# Side-chain replacements in a minibinder against an ascorbate-specific PTS EIIA component

Target, the ascorbate-specific PTS system EIIA component from Actinomycetota: MADAGNAVVIDAVTGVPAGDWRAAITESCRPLLDAGAVTDRYPARCVELIEEHGPYVVLAPGLALAHARPEDGVKQLCLASATLAEPVEFGHADNDPVDLVLAFGSPDDAQHLGLLQALAEHLLTGLADTLRQSTDREQAIRALERVAHSVEQDAGDGT

Starting binder, 64 residues: EEREIVREALRLARRLKREGKSLREIFRRVIEVALEMSDDDFADFVAIRVIAYLLEEGDEDFRR

Predicted complex (target, then binder):
């Protein structure tokens, strides 16, 4: 396949062990790292941003969005869900503890905005509940593929 | 300064939602403001705060 660089990397993992929020972020990014969608710099940068700005990534009860900038080592559009084996405290006043982390990366600014928008739309229509209720990896991957499909349609239009 | 930028972005998002603007338009406008007032890293921070706001308000929309 000549278009491997345009392929979207999608994965979903459950039972993810993490002793603290740094491990939760790092392990949530691991499927993307293992697939070659991001470099080692990317999970490190995700942690640095949280250290700098606090747990801003915990945007709803139990839910965190692990991400950084396109220039922080993203090689291709990627998205994974990680359901943690035990809930983890990130230090957020209202939304702790976290049991679900969505890790994602975008290779350029246009796709980055598109992915944030697509995630917001799907989260508003129950994506987090769907992922928490998924009984196997393929079911979760199909839900994430719908998010990625939204980005690809927008990116094709947006130049 | 950064708290003021977040507050302004949330105010804008709230106004655009009341005006019936699409989620796409709200995000585009909020990111544009954040990039004008700060840098790319902070714009992402603002985007996450706006997503959180929209998720919270989505519950209220379903109470009708």
């Amino acid at each position: 396949m000549a278009d491997a660089g345009n392929a979207v990397v999608i994965d979903a993992v459950t039972g993810v062990p993490a002793g603290d929020w740094r491990a939760a972020i790092t392990e949530s990014c691991r499927p993307l790292l293992d697939a070659g969608a991001v470099t080692d710099r990317y999970p490190a940068r995700c942690v640095e941003l949280i250290e700098e700005h606090g747990p801003y990534v915990v945007l709803a009860p139990g839910l965190a969005l692990a991400h950084a900038r396109p220039e922080d080592g993203v090689k291709q559009l990627c998205l994974a869900s990680a359901t943690l084996a035990e809930p983890v405290e990130f230090g957020h006043a209202d939304n702790d503890p976290v049991d679900l982390v969505l890790a994602f990366g975008s290779p350029d600014d246009a796709q980055h905005l598109g992915l944030l928008q697509a995630l917001a739309e799907h989260l508003l229509t129950g994506l987090a509940d769907t992922l928490r209720q998924s009984t196997d990896r393929e079911q979760a991957i199909r839900a994430l593929e719908r998010v990625a499909h939204s980005v690809e349609q927008d990116a094709g239009d947006g130049t | 300064e950064e708290r003021e930028i977040v507050r302004e972005a949330l105010r804008l998002a709230r106004r655009l939602k009341r005006e019936g603007k699409s989620l796409r338009e709200i995000f585009r406008r909020v990111i544009e403001v954040a990039l004008e007032m700060s840098d790319d890293d902070f714009a992402d921070f603002v985007a996450i705060r706006v997503i959180a706001y929209l998720l919270e308000e989505g519950d209220e929309d379903f109470r009708r």

The site on the target has a nonpolar stretch (L59, L113, L116, A120, L123, L124) and a more polar region (R45, H53, Y56, H67, R69, H112). Binder helix 2 lays L23, F27 and I31 along the target helix that includes L113 through L124, while binder R24 pairs with target D154. Binder helix 3 runs from D40, D41 and D44, near the target's arginines, through F45 and I48 to I51, A52 and L55, which meet target L59.

All structures and outcomes here are computed predictions, and none has been verified by experiment. Each mutant is made from the incumbent, the best design up to that point, and compared with it.

## F27->G + D41->H + L54->A

This mutant scores below the starting design. Glycine removes the ring that covers target L116, Q117 and A120. Binder H41 hydrogen-bonds to target H53 but gives up the salt bridge to target R45. Either loss could outweigh the new contact between binder A54 and target L124.

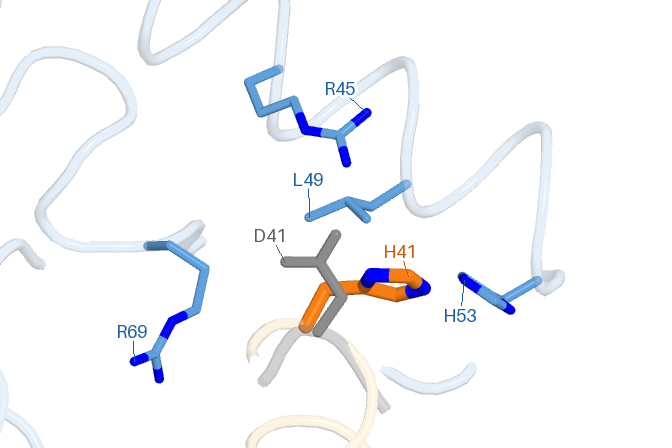
D41->H with target R45, L49, H53 and R69, showing the old side chain in gray, the new one in orange and target residues in blue. Here and below, any dashes link polar atoms that lie close in one sampled model; only those that persist from model to model count as bonds in the text.

## L23->I + F27->K + A47->Y + L55->P

The mutant ranks far lower, and the model cannot place it reliably. Lysine puts a charge where the binder's ring meets a largely nonpolar surface, and proline probably disrupts helix 3 where it meets target L59, L123 and L124.

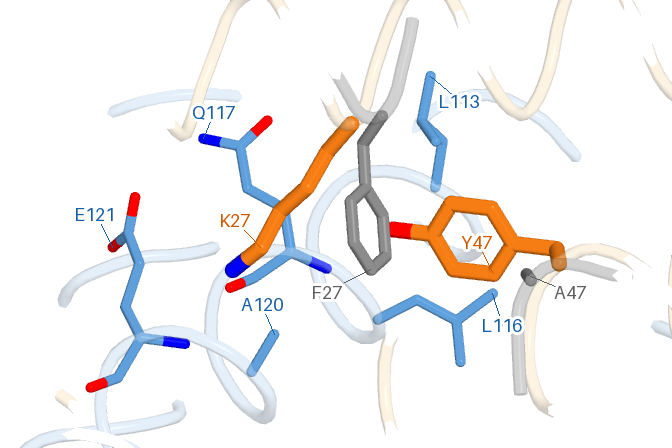
F27->K and A47->Y, overlaid on the incumbent's pose, with target L113, L116, Q117 and A120.

## D40->Y + D41->W + A47->K

This combination is predicted to bind more weakly. Binder Y40 hydrogen-bonds to target D109, W41 rests on target H53, and K47 reaches target L116. The salt bridges from positions 40 and 41 disappear, however, and aromatic bulk seems a poor substitute beside the target's arginines.

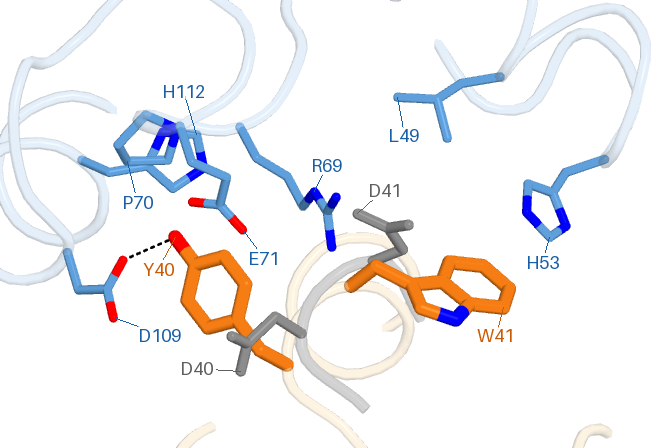
D40->Y and D41->W with target H53, R69 and D109.

## F27->P + I51->L + L55->F

The result is a poorer predicted binder. Binder P27 retains only target A120 from the ring's contacts and may distort helix 2. Binder L51 and F55 remain nonpolar, but both lose target L59, suggesting that shape matters too.

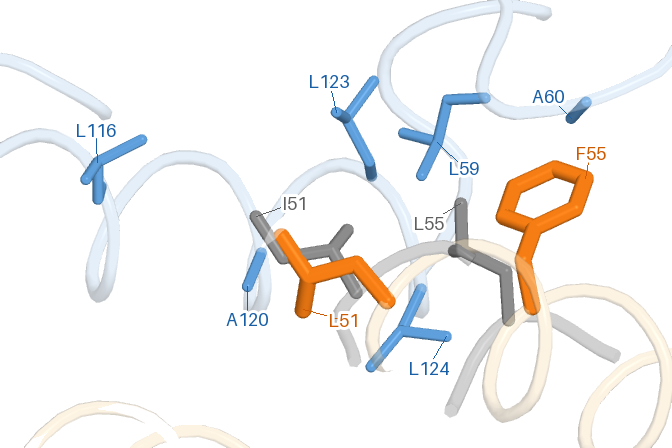
L55->F and I51->L with target L59, A120, L123 and L124.

## L23->M + I31->S + D40->A + L55->R

This mutant ranks lower and sits differently on the target. Binder S31 loses target L113, A40 cannot form a salt bridge with target R69, and M23 makes only light contact. Binder R55 leaves the leucine patch to hydrogen-bond with the backbone of target E121. The lost nonpolar contact is a plausible cost.

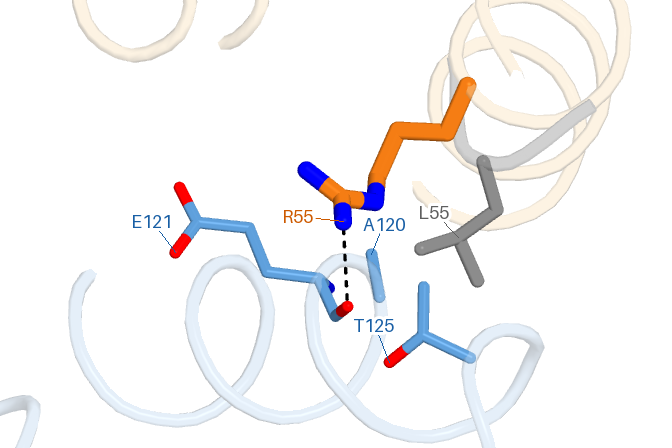
L55->R, with the old binder overlaid on the new pose, near target A120, E121 and T125.

## R24->V + D44->E + F45->Y

Together these score below the incumbent. Binder E44 preserves the links to target R69 and H112 and adds a hydrogen bond to target H67, while Y45 stays against target H53 and Y56. Suspicion therefore falls on binder V24, which loses the salt bridge to target D154.

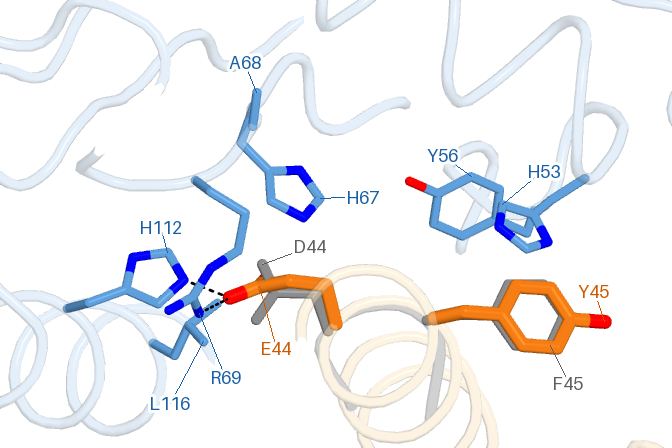
D44->E and F45->Y with target H53, Y56, H67, R69 and H112.

## F45->G + L55->H + F62->Y

The mutant scores far below the incumbent, with no dependable bound arrangement. Glycine removes the side chain facing target H53 and Y56 and tends to loosen helices. Histidine brings polarity to the target's leucine patch, so helix 3 may be compromised at both places.

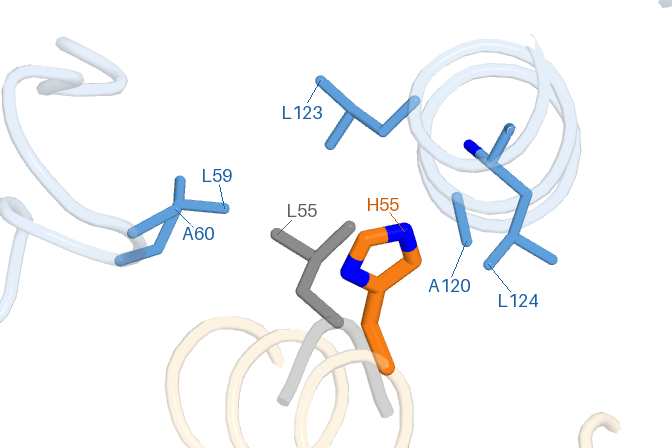
L55->H with target L59, L123 and L124.

## D40->E + L54->N + L55->M

The ranking is essentially unchanged, and the incumbent stays. Binder E40 keeps the salt bridge to target R69 but approaches the like charge of target E71. The binder moves, leaving N54 and M55 without persistent contacts, while its F42 finds target Y56 and its D44 finds target H67. These gains may offset the losses.

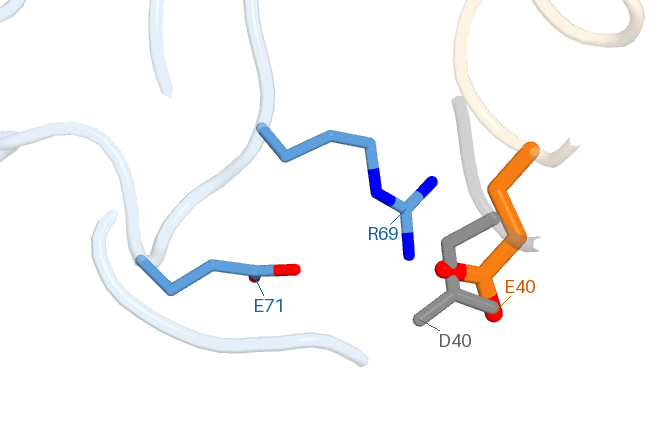
D40->E with target R69 and E71.

## D40->N + D41->E + I48->T

This mutant ranks higher and becomes the incumbent. Binder T48 keeps isoleucine's contacts with target Y56 and H67 and adds a hydrogen bond to H67, a sensible match for a partly polar pocket. The longer E41 retains the salt bridge to target R45 and reaches target L49, though it nears the acidic target E52. Binder N40 still lies against target R69, so a charge at position 40 appears dispensable. The gain cannot be assigned to one replacement.

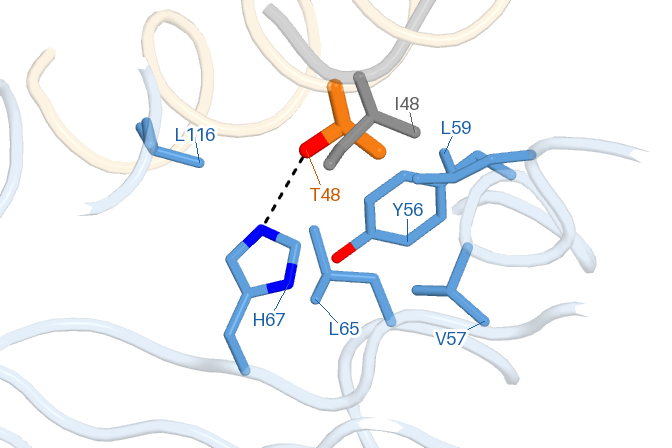
I48->T with target Y56, L59 and H67.

## R28->Q + F45->V + E60->K

The mutant is a better predicted binder, and all three replacements carry forward. Binder V45 still meets target H53 and Y56, which now also contact binder F42 and R49, respectively. The smaller side chain may let its neighbours approach. Binder Q28 and K60 make no lasting target contact, so any contribution from them is unexplained.

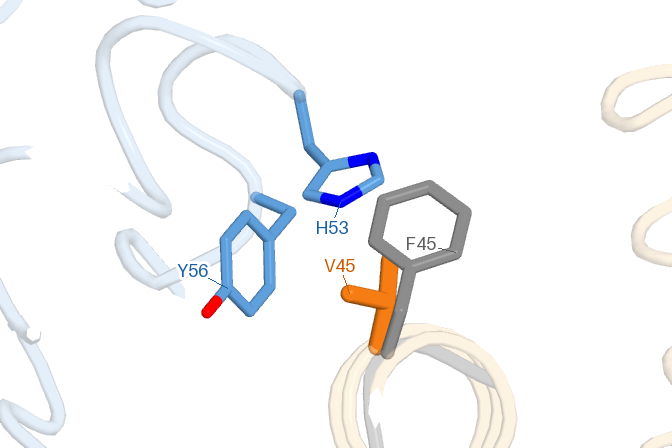
F45->V with target H53 and Y56.

## D44->E + V45->L + A47->V + A52->R

This set scores level with the incumbent and is not retained. Binder E44 again engages target H67, R69 and H112. Binder V47 gains target L116, while L45 and R52 keep their predecessors' partners. Binder F42, R49 and I51 lose contacts, perhaps cancelling the gains.

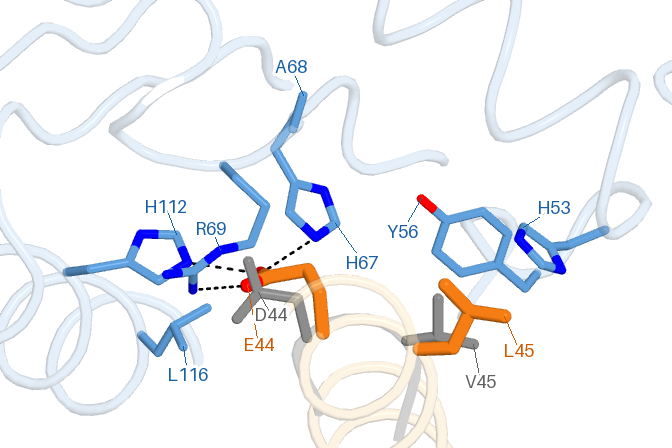
D44->E and V45->L with target H53, Y56, H67, R69 and H112.

## R24->N + F42->Q + D44->G

Predicted binding is much weaker. Glycine removes the carboxylate that forms a salt bridge with target R69 and a hydrogen bond with target H112, probably the main loss. Binder Q42 only grazes target H53, and N24's hydrogen bond to target Q117 does not rescue the design.

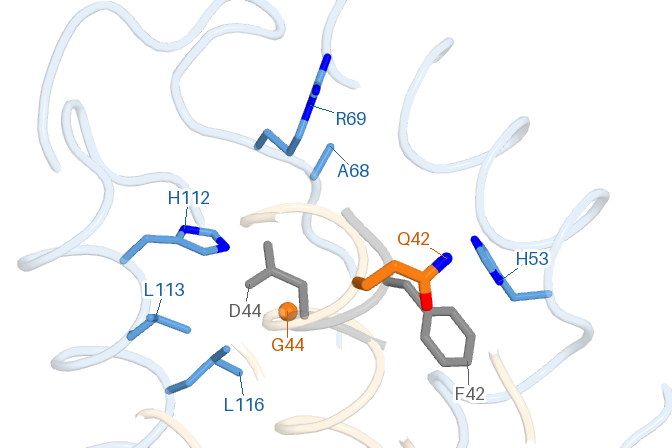
D44->G and F42->Q with target H53, R69 and H112.

## E2->R + L23->W + I51->T

This mutant ranks lower. Binder W23 trades target E121 for A120 and L124, T51 stays on target A120, and R2 has no lasting partner. The contacts do not explain the drop, although threonine offers less nonpolar surface than isoleucine.

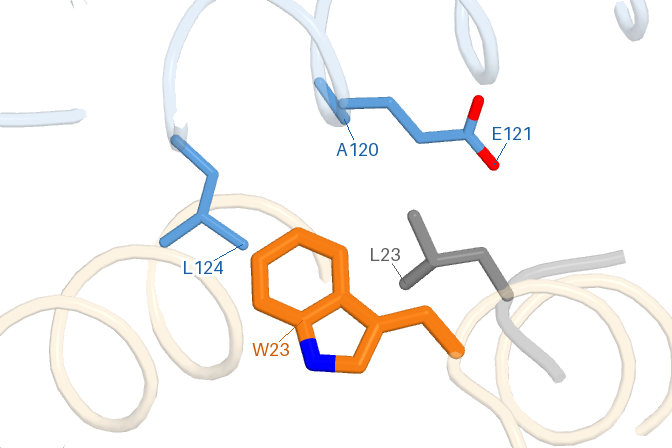
L23->W with target A120, E121 and L124.

## N40->Q + V45->L + T48->W

The combination is a poorer predicted binder. Binder W48 reaches deep, to target V57, L65 and F104, and Q40 hydrogen-bonds to target R69 and D109. Yet position 48 trades its hydrogen bond to target H67 for one to the backbone of target L65. Binder L45 keeps valine's partners, but F42 loses target H53. A fuller pocket does not ensure a better design.

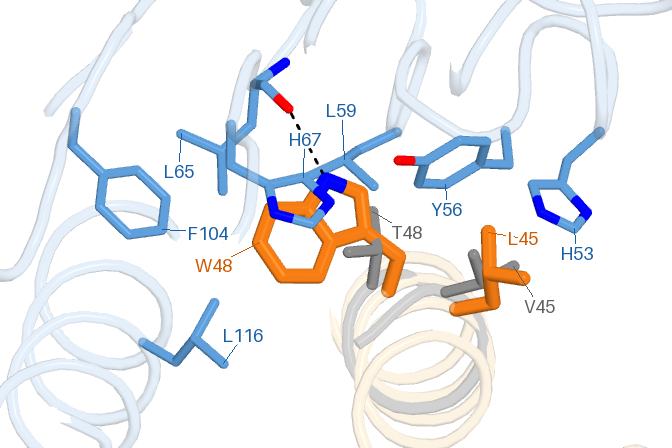
T48->W and V45->L with target H53, Y56, L65, H67 and F104.

## L23->M + R24->Q + D44->Q

This mutant scores far below the incumbent. Binder Q44 hydrogen-bonds to target H112 and the backbone of target A68 but loses the salt bridge to R69, suggesting that hydrogen bonds cannot replace the charge. Binder Q24 also loosens its contact with target Q117, while M23 spreads onto target A120 and L124.

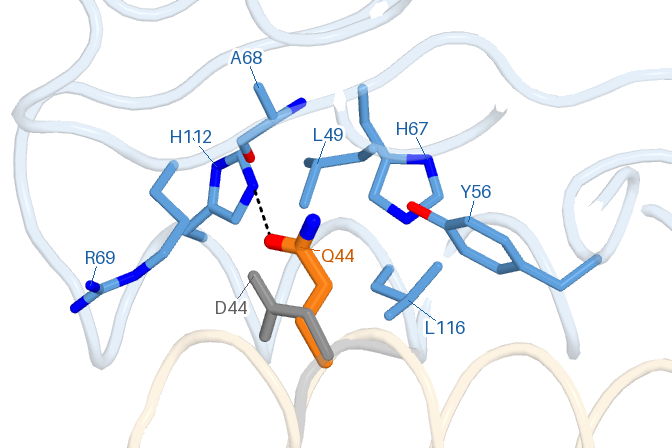
D44->Q with target H67, A68, R69 and H112.

## L23->A + F42->L + A43->L + G58->H

The mutant ranks about even, leaving the incumbent in place. Binder H58 hydrogen-bonds to the backbone of target L124. With position 23 shortened, binder R24 pairs with target E121. Against this, binder L42 and L43 only brush the target and T48 loses contact with target H67, so the effects may balance.

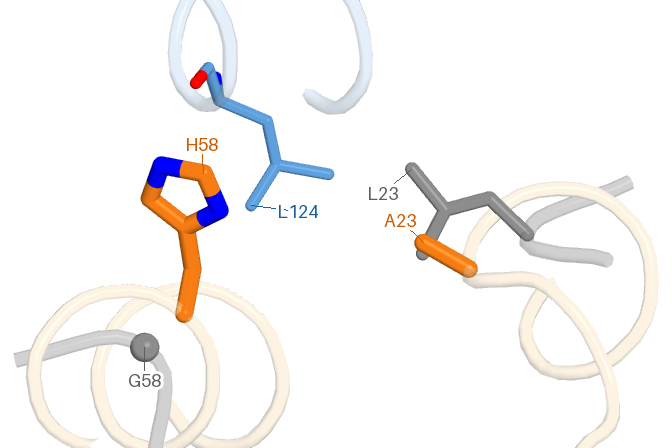
L23->A and G58->H, with the old binder overlaid on the new pose, beside target L124.

## E1->S + L23->A + E25->Q + Y53->F

This mutant is predicted to bind more tightly and takes over as the incumbent. Binder A23 gives up target E121, which binder R24 now contacts. Binder Q28 hydrogen-bonds to target Q117, and F27 moves from target A120 to L116. Both alanine 23 mutants show a similar rearrangement, suggesting that a small residue lets helix 2 settle differently. Binder S1, Q25 and F53 have no persistent target contacts, but could contribute indirectly.

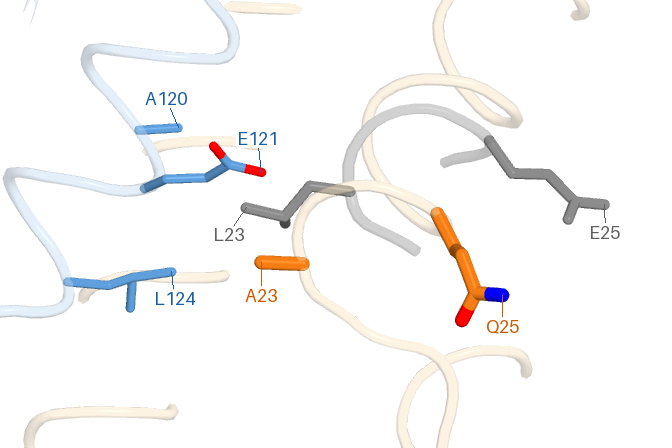
L23->A and E25->Q with target A120, E121 and L124.

## A23->S + E41->A + D44->R

The mutant ranks far lower. Binder R44 forms a salt bridge with target D109, but puts positive charge against target R69 where an acid used to pair. Binder A41 also loses the salt bridge to target R45, while S23 changes little. Losing both acids is the likely cause.

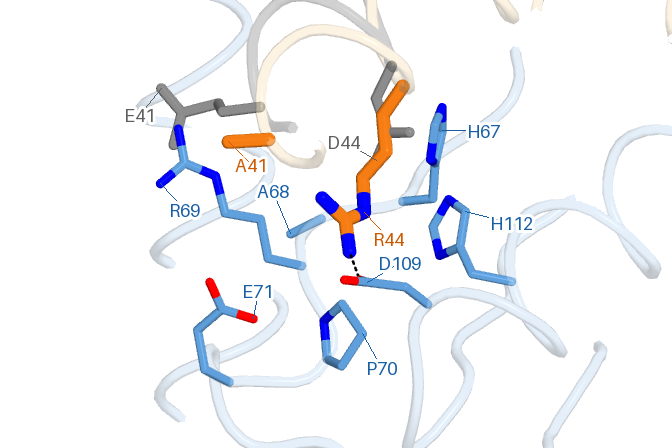
D44->R and E41->A with target H67, R69, D109 and H112.

## The final design

The best design is the E1->S + L23->A + E25->Q + Y53->F mutant, which inherits D40->N + D41->E + I48->T and R28->Q + F45->V + E60->K. It ranks far higher than the start, and its interface is confidently predicted.

Final binder: SEREIVREALRLARRLKREGKSARQIFQRVIEVALEMSDNEFADVVATRVIAFLLEEGDKDFRR

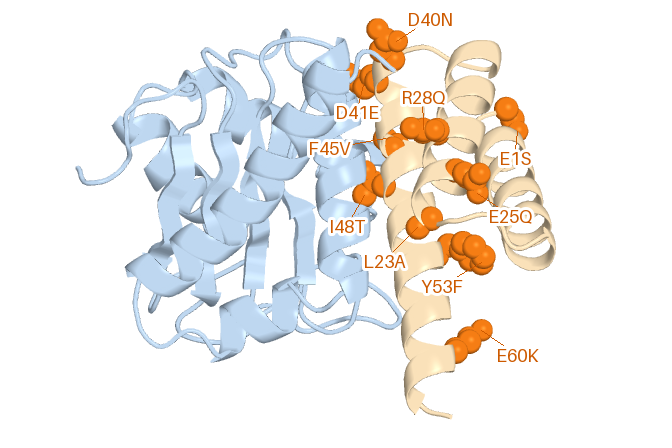
The final complex, with the target pale blue, the binder pale orange and side chains that differ from the start as orange spheres.

## What the target wants

Every mutant combines replacements, so preferences at single positions are inferences. The predictions most clearly favor an acid at binder position 44, facing target R69 and H112. Aspartate is retained and glutamate can be tolerated, whereas every mutant with glycine, glutamine or arginine there ranks far lower. They also favor an acid at binder 41 for target R45, while neutral asparagine suffices at 40.

Further along helix 3, the predictions favor compact side chains: valine at binder 45 against target H53 and Y56, and threonine at 48 to hydrogen-bond with target H67. Binder I51, A52 and L55 supply nonpolar contact to target A120, L59, L123 and L124. On helix 2, the favored arrangement has binder F27 and I31 covering target L116 and L113, a small residue at 23, R24 pairing with target E121 and D154, and Q28 bonding to target Q117.

The predictions argue against glycine or proline at these helical contacts, histidine or arginine at binder 55, and large aromatics at 40, 41 or 48, even where those add contacts.